How does a small protein get a grip on a helical surface crowded with carboxylates? These groups are comfortable in water, and covering them has a cost. That is the problem at this site on the regulator of nucleoside diphosphate kinase from Pseudomonas, where acidic side chains are interspersed with a few nonpolar ones. The binder is a nanobody. Every structure and binding outcome described here is computed, and none is measured.

Target sequence: MRHAAPITVSTVDLPHLEQLLDELPEFGPIAEALDEELSRARVVPPEQIDSVVTMNSRVLCREADSGKEYQITLVYPRDAGEEGRVSVLAPAGSVLLGAHVGEILSWPVPGGKERRVELMSLETAVGRSDSHALSE

Starting nanobody: EVQLVESGGGLVQPGGSLRLSCAASDYLSSLARVGWYRQAPGKGREFVAAIRSKGNTPYADSVKGRFTISRDNSKNTVYLQMNSLRAEDTAVYYCAARRYVSDVGYYWGQGTQVTVSS

In silico complex, binder last:
């Protein structure tokens, strides 16, 4: 879960995220945390989103321990389960929403451990590309 | 549109209790979410608690265990029971509501003052 500052969410994503929560038959801890984050979120037009993970962003992650890189696309649950598509209601997805390029993120994985990754770059749904290491 | 009227604010000693009410001009079942926000002098408006039409009740960390949100559909009213009040709870408390399709965002009440002071 994100701890200090409100995340930034687009005016396009907010209604869809709110509808997702409205349609859940019951909340688990991740949905409760999302509800809290959206309740305090800073909401801006999508053109004002800068270097922040949004819904349908393609994100390049680098695992801290192994250095392995892999892509995650942050999606709504109905689109999850294929080719690195991670639901916003999954542990990894829940920490990605609103994250900045260059951030170190962690989430629990089976076996009582945490996975730690660095957010290397992202591409939003409109094809914009933002990179910590390659901003030129 | 939806009119929201807050009441129940006032002056209370630290450790005391207050119950805020938010009366809605429409059936609560037509509102996807009703919540409470607060704003202290010189600070931004912050989330306190909300209740969804399904009954889910998210709380801000700062009020968990002390505040309880509830509703009475027959009176179209949402309540915030505030216990163990602290000086930092001093703020104007606003009721806010959203319909299921929220093209215009939230409807807001005018606010009710809560002051926690010795």
């Amino acid at each position: 879960m994100r701890h200090a500052a409100p995340i930034t969410v687009s005016t396009v994503d907010l209604p869809h995220l709110e509808q997702l929560l409205d349609e859940l038959p019951e909340f688990g801890p991740i949905a409760e945390a999302l509800d809290e984050e959206l309740s305090r979120a800073r909401v801006v037009p999508p053109e004002q989103i800068d270097s922040v993970v949004t819904m349908n962003s393609r994100v390049l992650c680098r695992e801290a321990d192994s250095g392995k890189e892999y892509q995650i696309t942050l999606v709504y649950p109905r689109d999850a389960g294929e080719e690195g598509r991670v639901s916003v209601l999954a542990p990894a997805g829940s920490v990605l929403l609103g994250a900045h390029v260059g951030e170190i993120l962690s989430w629990p994985v089976p076996g009582g451990k945490e996975r730690r990754v660095e957010l290397m770059s992202l591409e939003t749904a409109v094809g914009r590309s933002d990179s910590h290491a390659l901003s030129e | 549109e939806v009119q929201l009227v807050e009441s129940g604010g006032g002056l209370v000693q630290p450790g005391g209790s207050l119950r805020l009410s938010c009366a809605a001009s429409d059936y609560l079942s037509s509102l996807a979410r009703v919540g409470w926000y607060r704003q202290a002098p010189g600070k931004g408006r912050e989330f306190v608690a909300a209740i969804r039409s399904k009954g889910n009740t998210p709380y801000a960390d700062s009020v968990k265990g002390r505040f309880t949100i509830s509703r009475d559909n027959s009176k179209n009213t949402v309540y915030l029971q505030m216990n163990s009040l602290r000086a930092e709870d001093t703020a104007v408390y606003y009721c806010a509501a959203r319909r299921y399709v929220s093209d215009v965002g939230y409807y807001w009440g005018q606010g009710t003052q809560v002051t926690v002071s010795s």

Residues are numbered sequentially along each chain, without an antibody numbering scheme. In the starting model, the nanobody's Arg33 in CDR1, Arg52 in CDR2 and Arg98 in CDR3 face the target's Glu18, Asp22 and Asp35, while framework residues Tyr37 and Phe47 meet the target around Ser39. Each mutant is made from the baseline, the best nanobody so far.

What happens with lysine in place of Arg33, glutamine in place of Arg52 and leucine in place of Arg98?

Prediction: The mutant is predicted to be deleterious. In the baseline, Arg33 pairs with target Asp35, Arg98 with target Glu18, and Arg52 with both of these and target Asp22. The mutant cannot be placed reliably on the target. Removing two positive charges from an acidic interface is a likely cause, though the mutations cannot be judged separately.

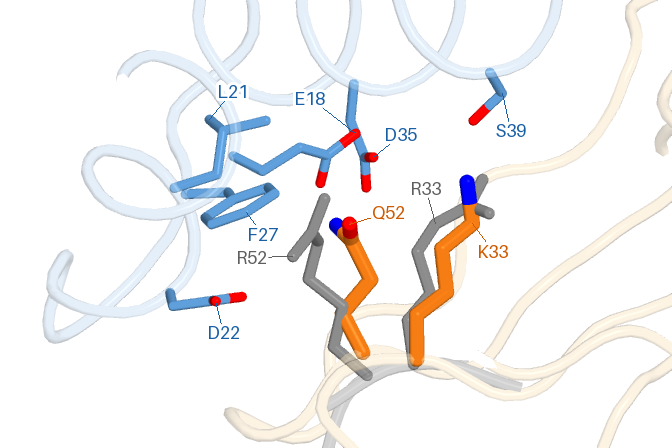
Glutamine in place of Arg52 and lysine in place of Arg33 are overlaid on the baseline pose, with old side chains gray, new ones orange and target residues, including Glu18, Asp22 and Asp35, blue. Only one of the repeated predictions is pictured each time, with dashes for its possible hydrogen bonds; a bond that most other predictions lack is treated as absent in the text.

How does the nanobody fare with serine in place of Asn56, glutamine in place of Arg98 and phenylalanine in place of Tyr106?

Prediction: Predicted binding is reduced. Asn56 in CDR2 normally rests against target Phe27, while Tyr106 in CDR3 has no consistent partner. Neutral glutamine cannot keep the salt bridge from Arg98 to target Glu18, which may matter, but no dependable pose emerges to show it.

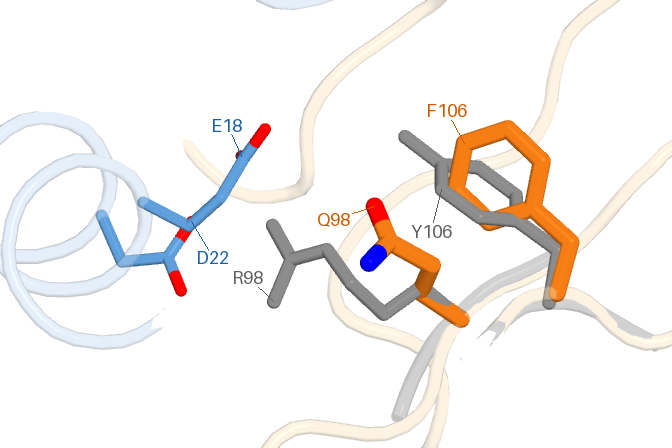
Glutamine in place of Arg98 and phenylalanine in place of Tyr106 are overlaid on the baseline pose with target Glu18 and Asp22.

What about tyrosine in place of Lys54 and arginine in place of Asn56, both in CDR2?

Prediction: This pair is predicted to be deleterious. Lys54 hydrogen-bonds to the target backbone at Asp22 and Leu24, and a rigid ring may be unable to reach the same atoms. The mutant's placement is uncertain, so the fate of the contact with target Phe27 is unknown.

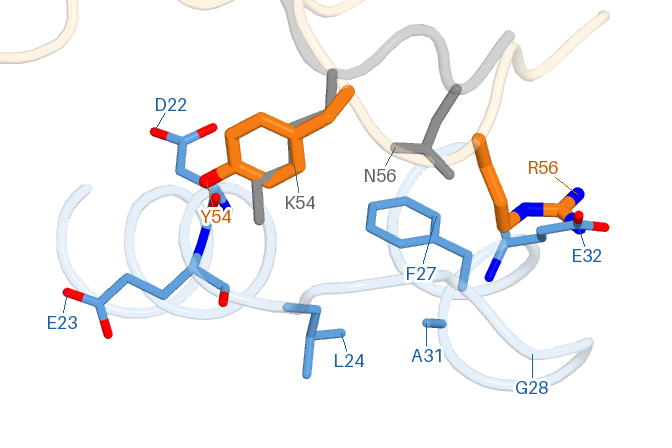
Tyrosine in place of Lys54 and arginine in place of Asn56 are overlaid on the baseline pose near target Asp22, Leu24, Phe27 and Glu32.

And tryptophan in place of Lys54, with serine in place of Tyr106?

Prediction: Again, predicted binding is reduced, and the model finds no convincing pose. Since Tyr106 has no steady contact to lose, suspicion falls on exchanging lysine's hydrogen bonds to the target backbone for a bulky indole.

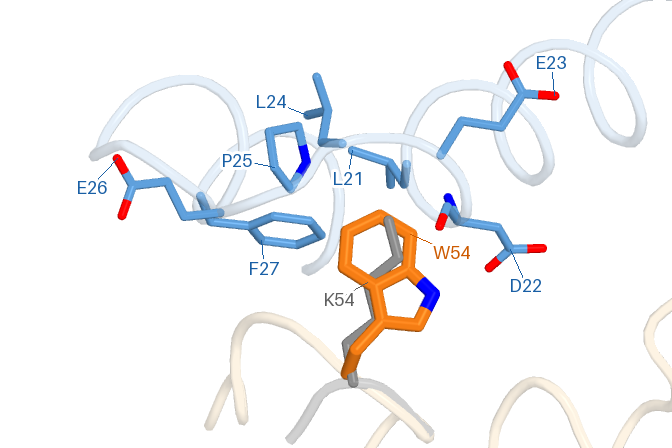
Tryptophan in place of Lys54 is overlaid on the baseline pose beside target Leu21 through Phe27.

What follows from tyrosine in place of Arg33, valine in place of Asn56 and arginine in place of Tyr106?

Prediction: The combination is predicted to be deleterious. It removes the arginine that pairs with target Asp35 and hydrogen-bonds to target Ser39, and it alters the side chain beside target Phe27. No reliable pose results even though net charge is preserved, which suggests that the location of a charge matters.

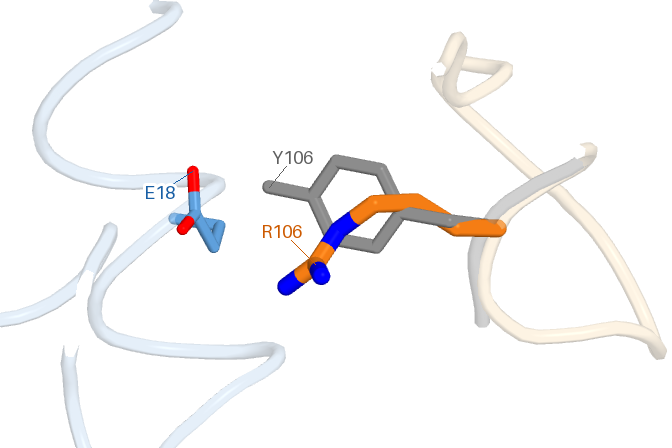
Arginine in place of Tyr106 is overlaid on the baseline pose with target Glu18.

What is the effect of asparagine in place of Pro58 and glycine in place of Arg99?

Prediction: Predicted binding is improved, and both mutations enter the baseline. Pro58 in CDR2 merely leans on target Asp35, whereas asparagine hydrogen-bonds to the target's Asp35 and Ser39 and lies against its Glu36. The nanobody's Arg33 also gains contact with target Leu38. An amide plausibly suits this polar patch, although Gly99 in CDR3, which like the arginine has no steady contact, could contribute through loop shape.

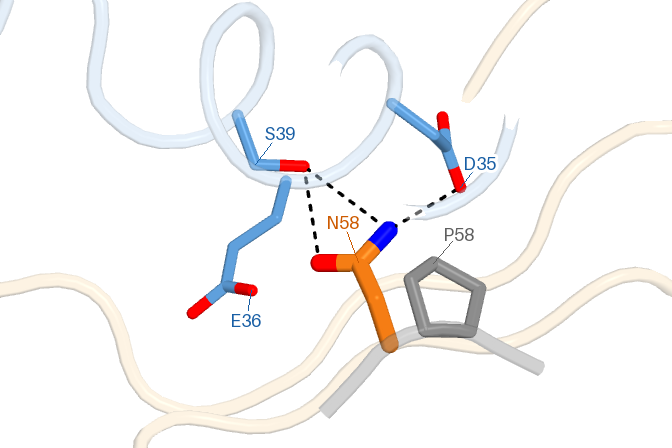
Asparagine in place of Pro58 is shown with target Asp35, Glu36 and Ser39.

How does this baseline respond to serine in place of Asn58, serine in place of Arg98 and valine in place of Tyr100?

Prediction: Predicted binding is greatly reduced. Besides the hydrogen bonds of Asn58, the baseline has Arg98 engaging the target's Leu14, Glu18 and Leu38 backbone, and Tyr100 in CDR3 hydrogen-bonding to target Asp22. The shorter replacements probably fall short of these partners, and the mutant has no trustworthy pose.

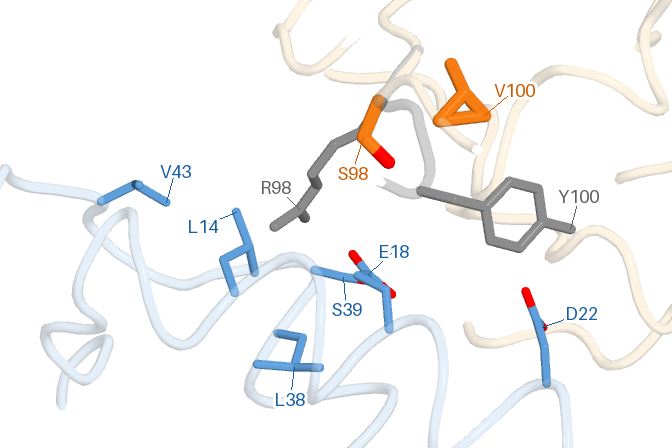
Serine in place of Arg98 and valine in place of Tyr100 are overlaid on the baseline pose near target Leu14, Glu18, Asp22 and Leu38.

What comes of arginine in place of Ser30, proline in place of Asp103 and leucine in place of Tyr106?

Prediction: The mutant is predicted to be beneficial and becomes the baseline. In CDR3, Pro103 touches target Thr11, where aspartate has no steady partner. Leu106 trades the tyrosine's hydrogen bond to the target Ser39 backbone, present in the preceding baseline, for nonpolar contact with target Val43. The nanobody's Ser102 and Val104 gain hydrogen bonds to the target backbone at Val12 and Thr11, respectively, so the loop appears to settle along that stretch. Arg52 loses its contact with target Phe27, and position 30 in CDR1 has no steady contact before or after. The three mutations share the result.

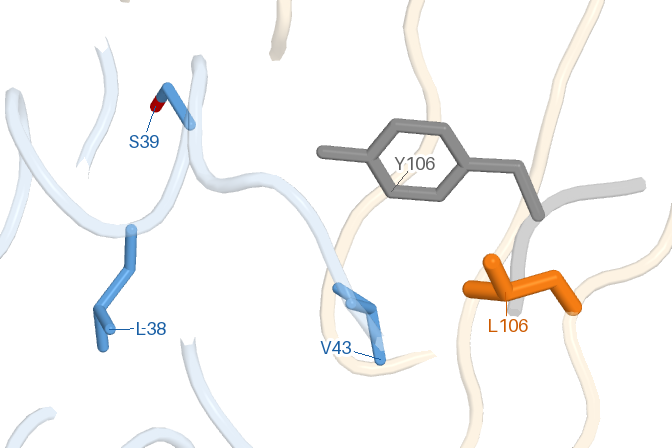
Leucine in place of Tyr106 is shown with target Leu38, Ser39 and Val43.

What does serine in place of Pro103 do on its own?

Prediction: It sharply reduces predicted binding. Serine leaves target Thr11 and only grazes target Val43, and the whole nanobody shifts. Arg33 loses a salt bridge to target Glu18 and contact with target Leu38, although Arg52 and Arg98 pick up other contacts. Proline's ring restricts the backbone, so it may hold CDR3 in a shape that fits the site.

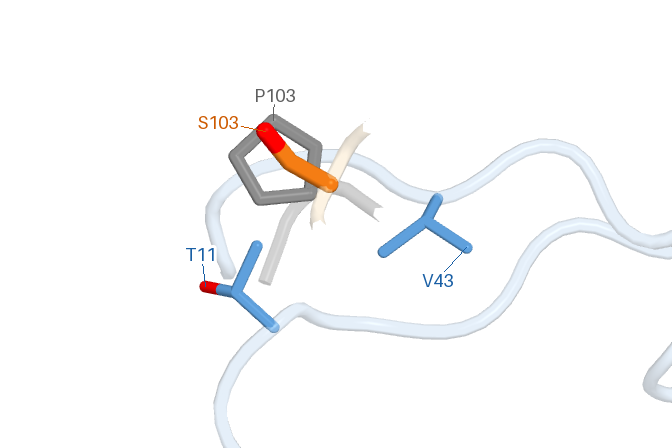
Serine in place of Pro103 is shown with target Thr11 and Val43, the baseline overlaid on the mutant's pose.

How do serine in place of Lys54, leucine in place of Tyr100 and tyrosine in place of Val101 behave together?

Prediction: They are predicted to be strongly deleterious. In the baseline, Lys54 and Tyr100 both hydrogen-bond to target Asp22, and the tyrosine also lies along target Glu18 and Gln19. Val101 only brushes target Pro15. The mutant cannot be positioned with confidence, perhaps because it disturbs two partners of that aspartate at once.

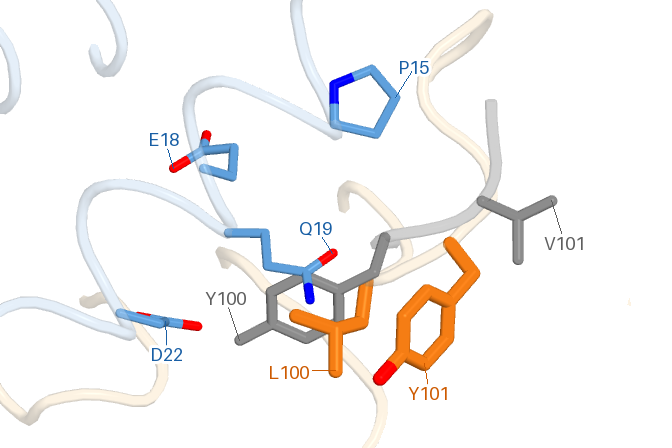
Leucine in place of Tyr100 and tyrosine in place of Val101 are overlaid on the baseline pose near target Pro15, Glu18, Gln19 and Asp22.

What if the only mutation is lysine in place of Asn56?

Prediction: Predicted binding is improved, and Lys56 joins the baseline. It keeps the contact with target Phe27 and adds a salt bridge to target Glu32, while Arg52 and Asn58 give up some packing. Lysine seems suited to this spot, with a hydrocarbon stem for the ring and a charged tip for the acid. Arginine might do likewise, but its earlier appearance alongside a Lys54 mutation leaves that open.

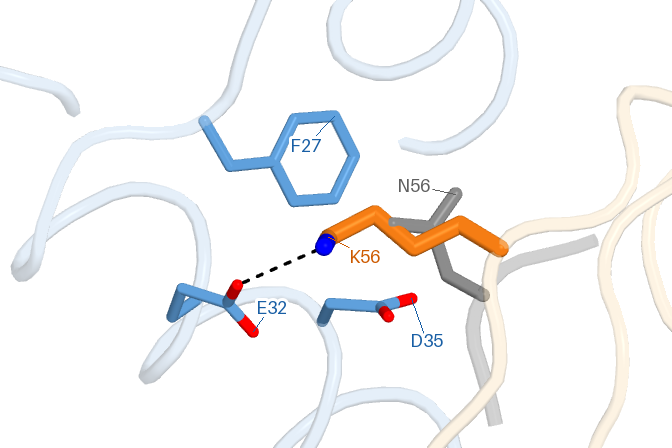
Lysine in place of Asn56 is shown with target Phe27, Glu32 and Asp35.

What results from tyrosine in place of Ala50 and threonine in place of Ser102?

Prediction: A large reduction in predicted binding follows. Ala50 in CDR2 scarcely reaches target Ser39, whereas tyrosine presses against it and hydrogen-bonds to target Asp35. However, Arg33 loses its hydrogen bond to that serine and its packing against target Glu18 and Leu38, and Thr102 drops the bond to the target Val12 backbone. The new ring may crowd Arg33, or threonine's extra methyl group may unsettle CDR3.

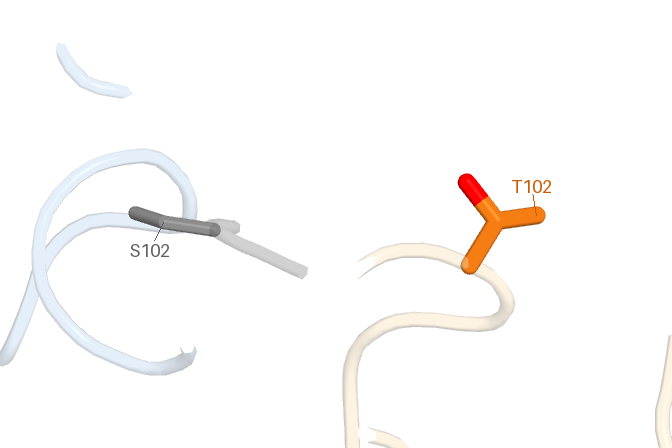
Threonine in place of Ser102 is shown with the baseline overlaid on the mutant's pose and no target residue near enough to draw.

What about isoleucine in place of Arg52, phenylalanine in place of Tyr100 and histidine in place of Ser102?

Prediction: This mutant is predicted to be highly deleterious, and its pose is unresolved. Isoleucine cannot reproduce the salt bridges from Arg52 to target Glu18, Asp22 and Asp35. Phenylalanine lacks a hydroxyl to offer target Asp22, and histidine is much bulkier than the serine beside target Val12. Any of these could contribute.

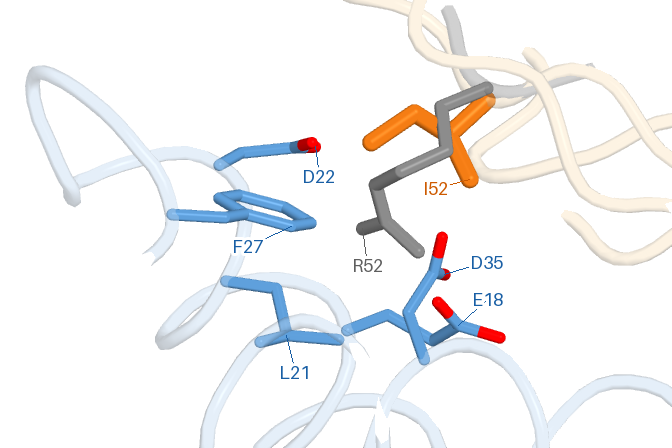
Isoleucine in place of Arg52 is overlaid on the baseline pose among target Glu18, Leu21, Asp22, Phe27 and Asp35.

How does histidine in place of Lys54 compare with the baseline?

Prediction: Predicted binding is greatly reduced. Histidine still touches target Asp22 but makes no hydrogen bond to its backbone, and Asn58 loses contact with target Glu36. This single mutation suggests that lysine's reach and positive charge matter here, in keeping with the mutants carrying tyrosine, tryptophan or serine at this position.

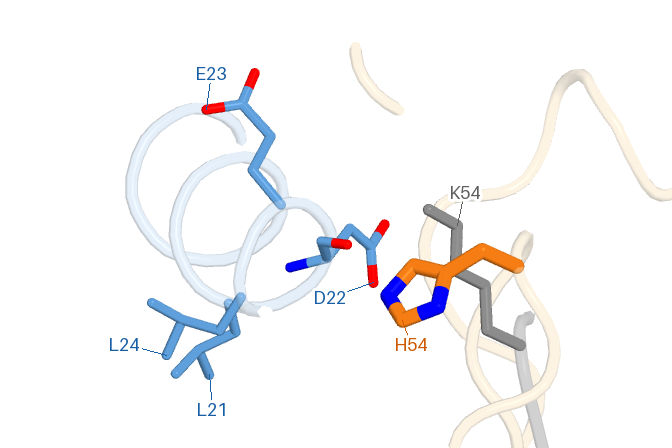
Histidine in place of Lys54 is shown beside target Leu21 through Leu24.

What happens with asparagine in place of Arg33?

Prediction: The mutation is predicted to be deleterious. In this baseline, Arg33 bridges target Glu18 and Asp35, hydrogen-bonds to target Ser39 and rests on target Leu38. The short, neutral asparagine makes only glancing contacts. Ser102 and Pro103 also lose their hold on target Val12 and Thr11, so the arginine may help seat the wider interface.

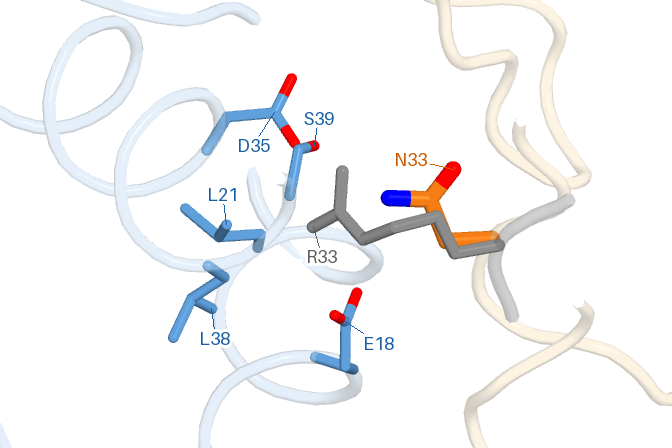
Asparagine in place of Arg33 is shown with target Glu18, Asp35, Leu38 and Ser39.

What is the effect of phenylalanine in place of Leu31, glycine in place of Ala32 and glutamine in place of Val104?

Prediction: Together they reduce predicted binding severely. Val104 makes a backbone-to-backbone hydrogen bond with target Thr11 and nestles against target Leu14 and Pro15. Glutamine keeps none of this, and Ser102 loses its bond to target Val12. In CDR1, Gly32 gives up alanine's contact with target Glu18 and just skims target Asp22, while position 31 stays off the interface. A polar side chain probably fits the nonpolar patch poorly, though its effect is not isolated.

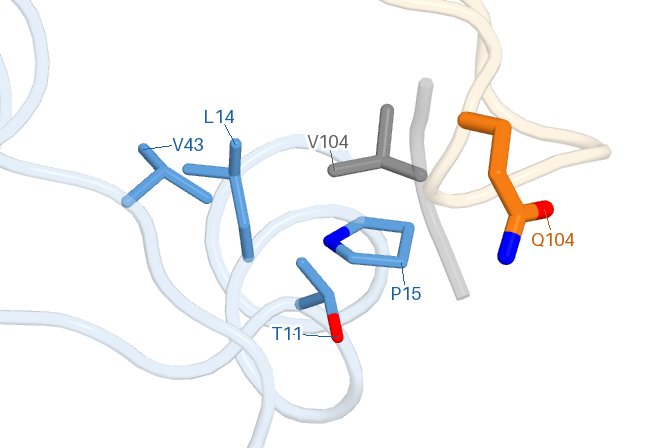
Glutamine in place of Val104 is shown with target Thr11, Leu14, Pro15 and Val43.

How does phenylalanine in place of Leu31 combine with asparagine in place of Arg33?

Prediction: The pair is predicted to be strongly deleterious. Asn33 hydrogen-bonds to target Glu18 but lacks arginine's salt bridges, and Asn58 loses its hydrogen bond to target Asp35. The drop is larger than with Asn33 alone, hinting that Phe31 carries its own cost. Direct contacts do not explain that, since neither residue at position 31 steadily touches the target.

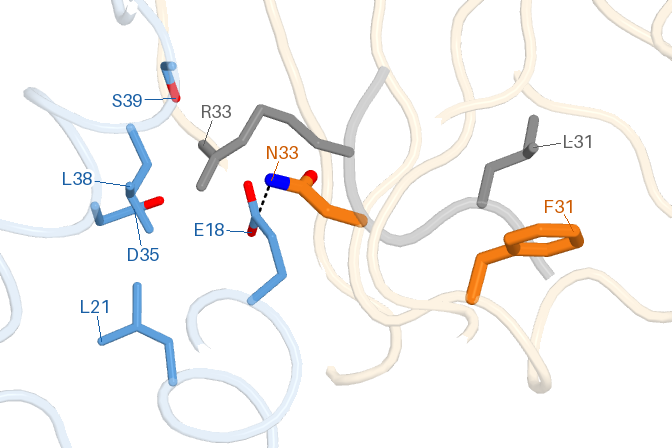
Asparagine in place of Arg33 and phenylalanine in place of Leu31 are shown with target Glu18, Asp35, Leu38 and Ser39.

The best design overall carries arginine in place of Ser30, lysine in place of Asn56, asparagine in place of Pro58, glycine in place of Arg99, proline in place of Asp103 and leucine in place of Tyr106. Its predicted binding is greatly improved over the start, and its interface is modelled with moderate confidence.

Final nanobody: EVQLVESGGGLVQPGGSLRLSCAASDYLSRLARVGWYRQAPGKGREFVAAIRSKGKTNYADSVKGRFTISRDNSKNTVYLQMNSLRAEDTAVYYCAARGYVSPVGLYWGQGTQVTVSS

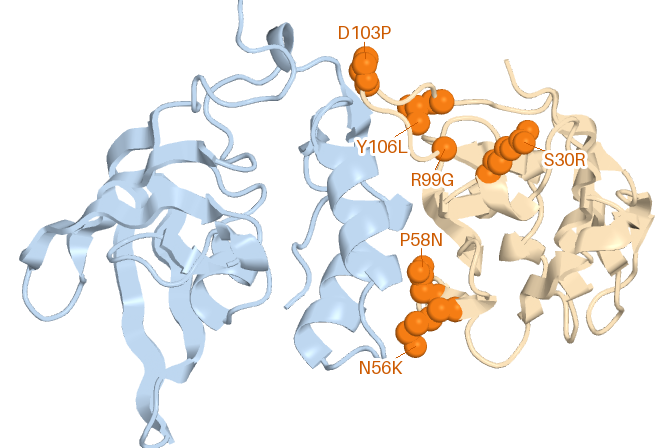
The whole final complex is shown with the target pale blue, the nanobody pale orange and the side chains that differ from the start as orange spheres.

Against this target, the predictions favor long, positive side chains at particular positions: Arg33 and Arg52 among the target's Glu18, Asp22 and Asp35, Lys54 at the backbone of target Asp22, and Lys56 between target Phe27 and Glu32. Around them they favor hydrogen-bonding groups, with Asn58 facing target Asp35 and Ser39 and, on evidence from combined mutations only, Arg98 and Tyr100 facing the target's Leu38 backbone and Asp22. In CDR3 they favor proline at 103, with small Ser102 and nonpolar Val104 along the target's Thr11 to Pro15 stretch and Leu106 on target Val43, though only the proline is tested alone. They weigh against shortening or neutralizing the positive side chains at the interface, putting a ring at position 54, loosening CDR3, or gaining a new contact at the expense of those that Arg33 already makes.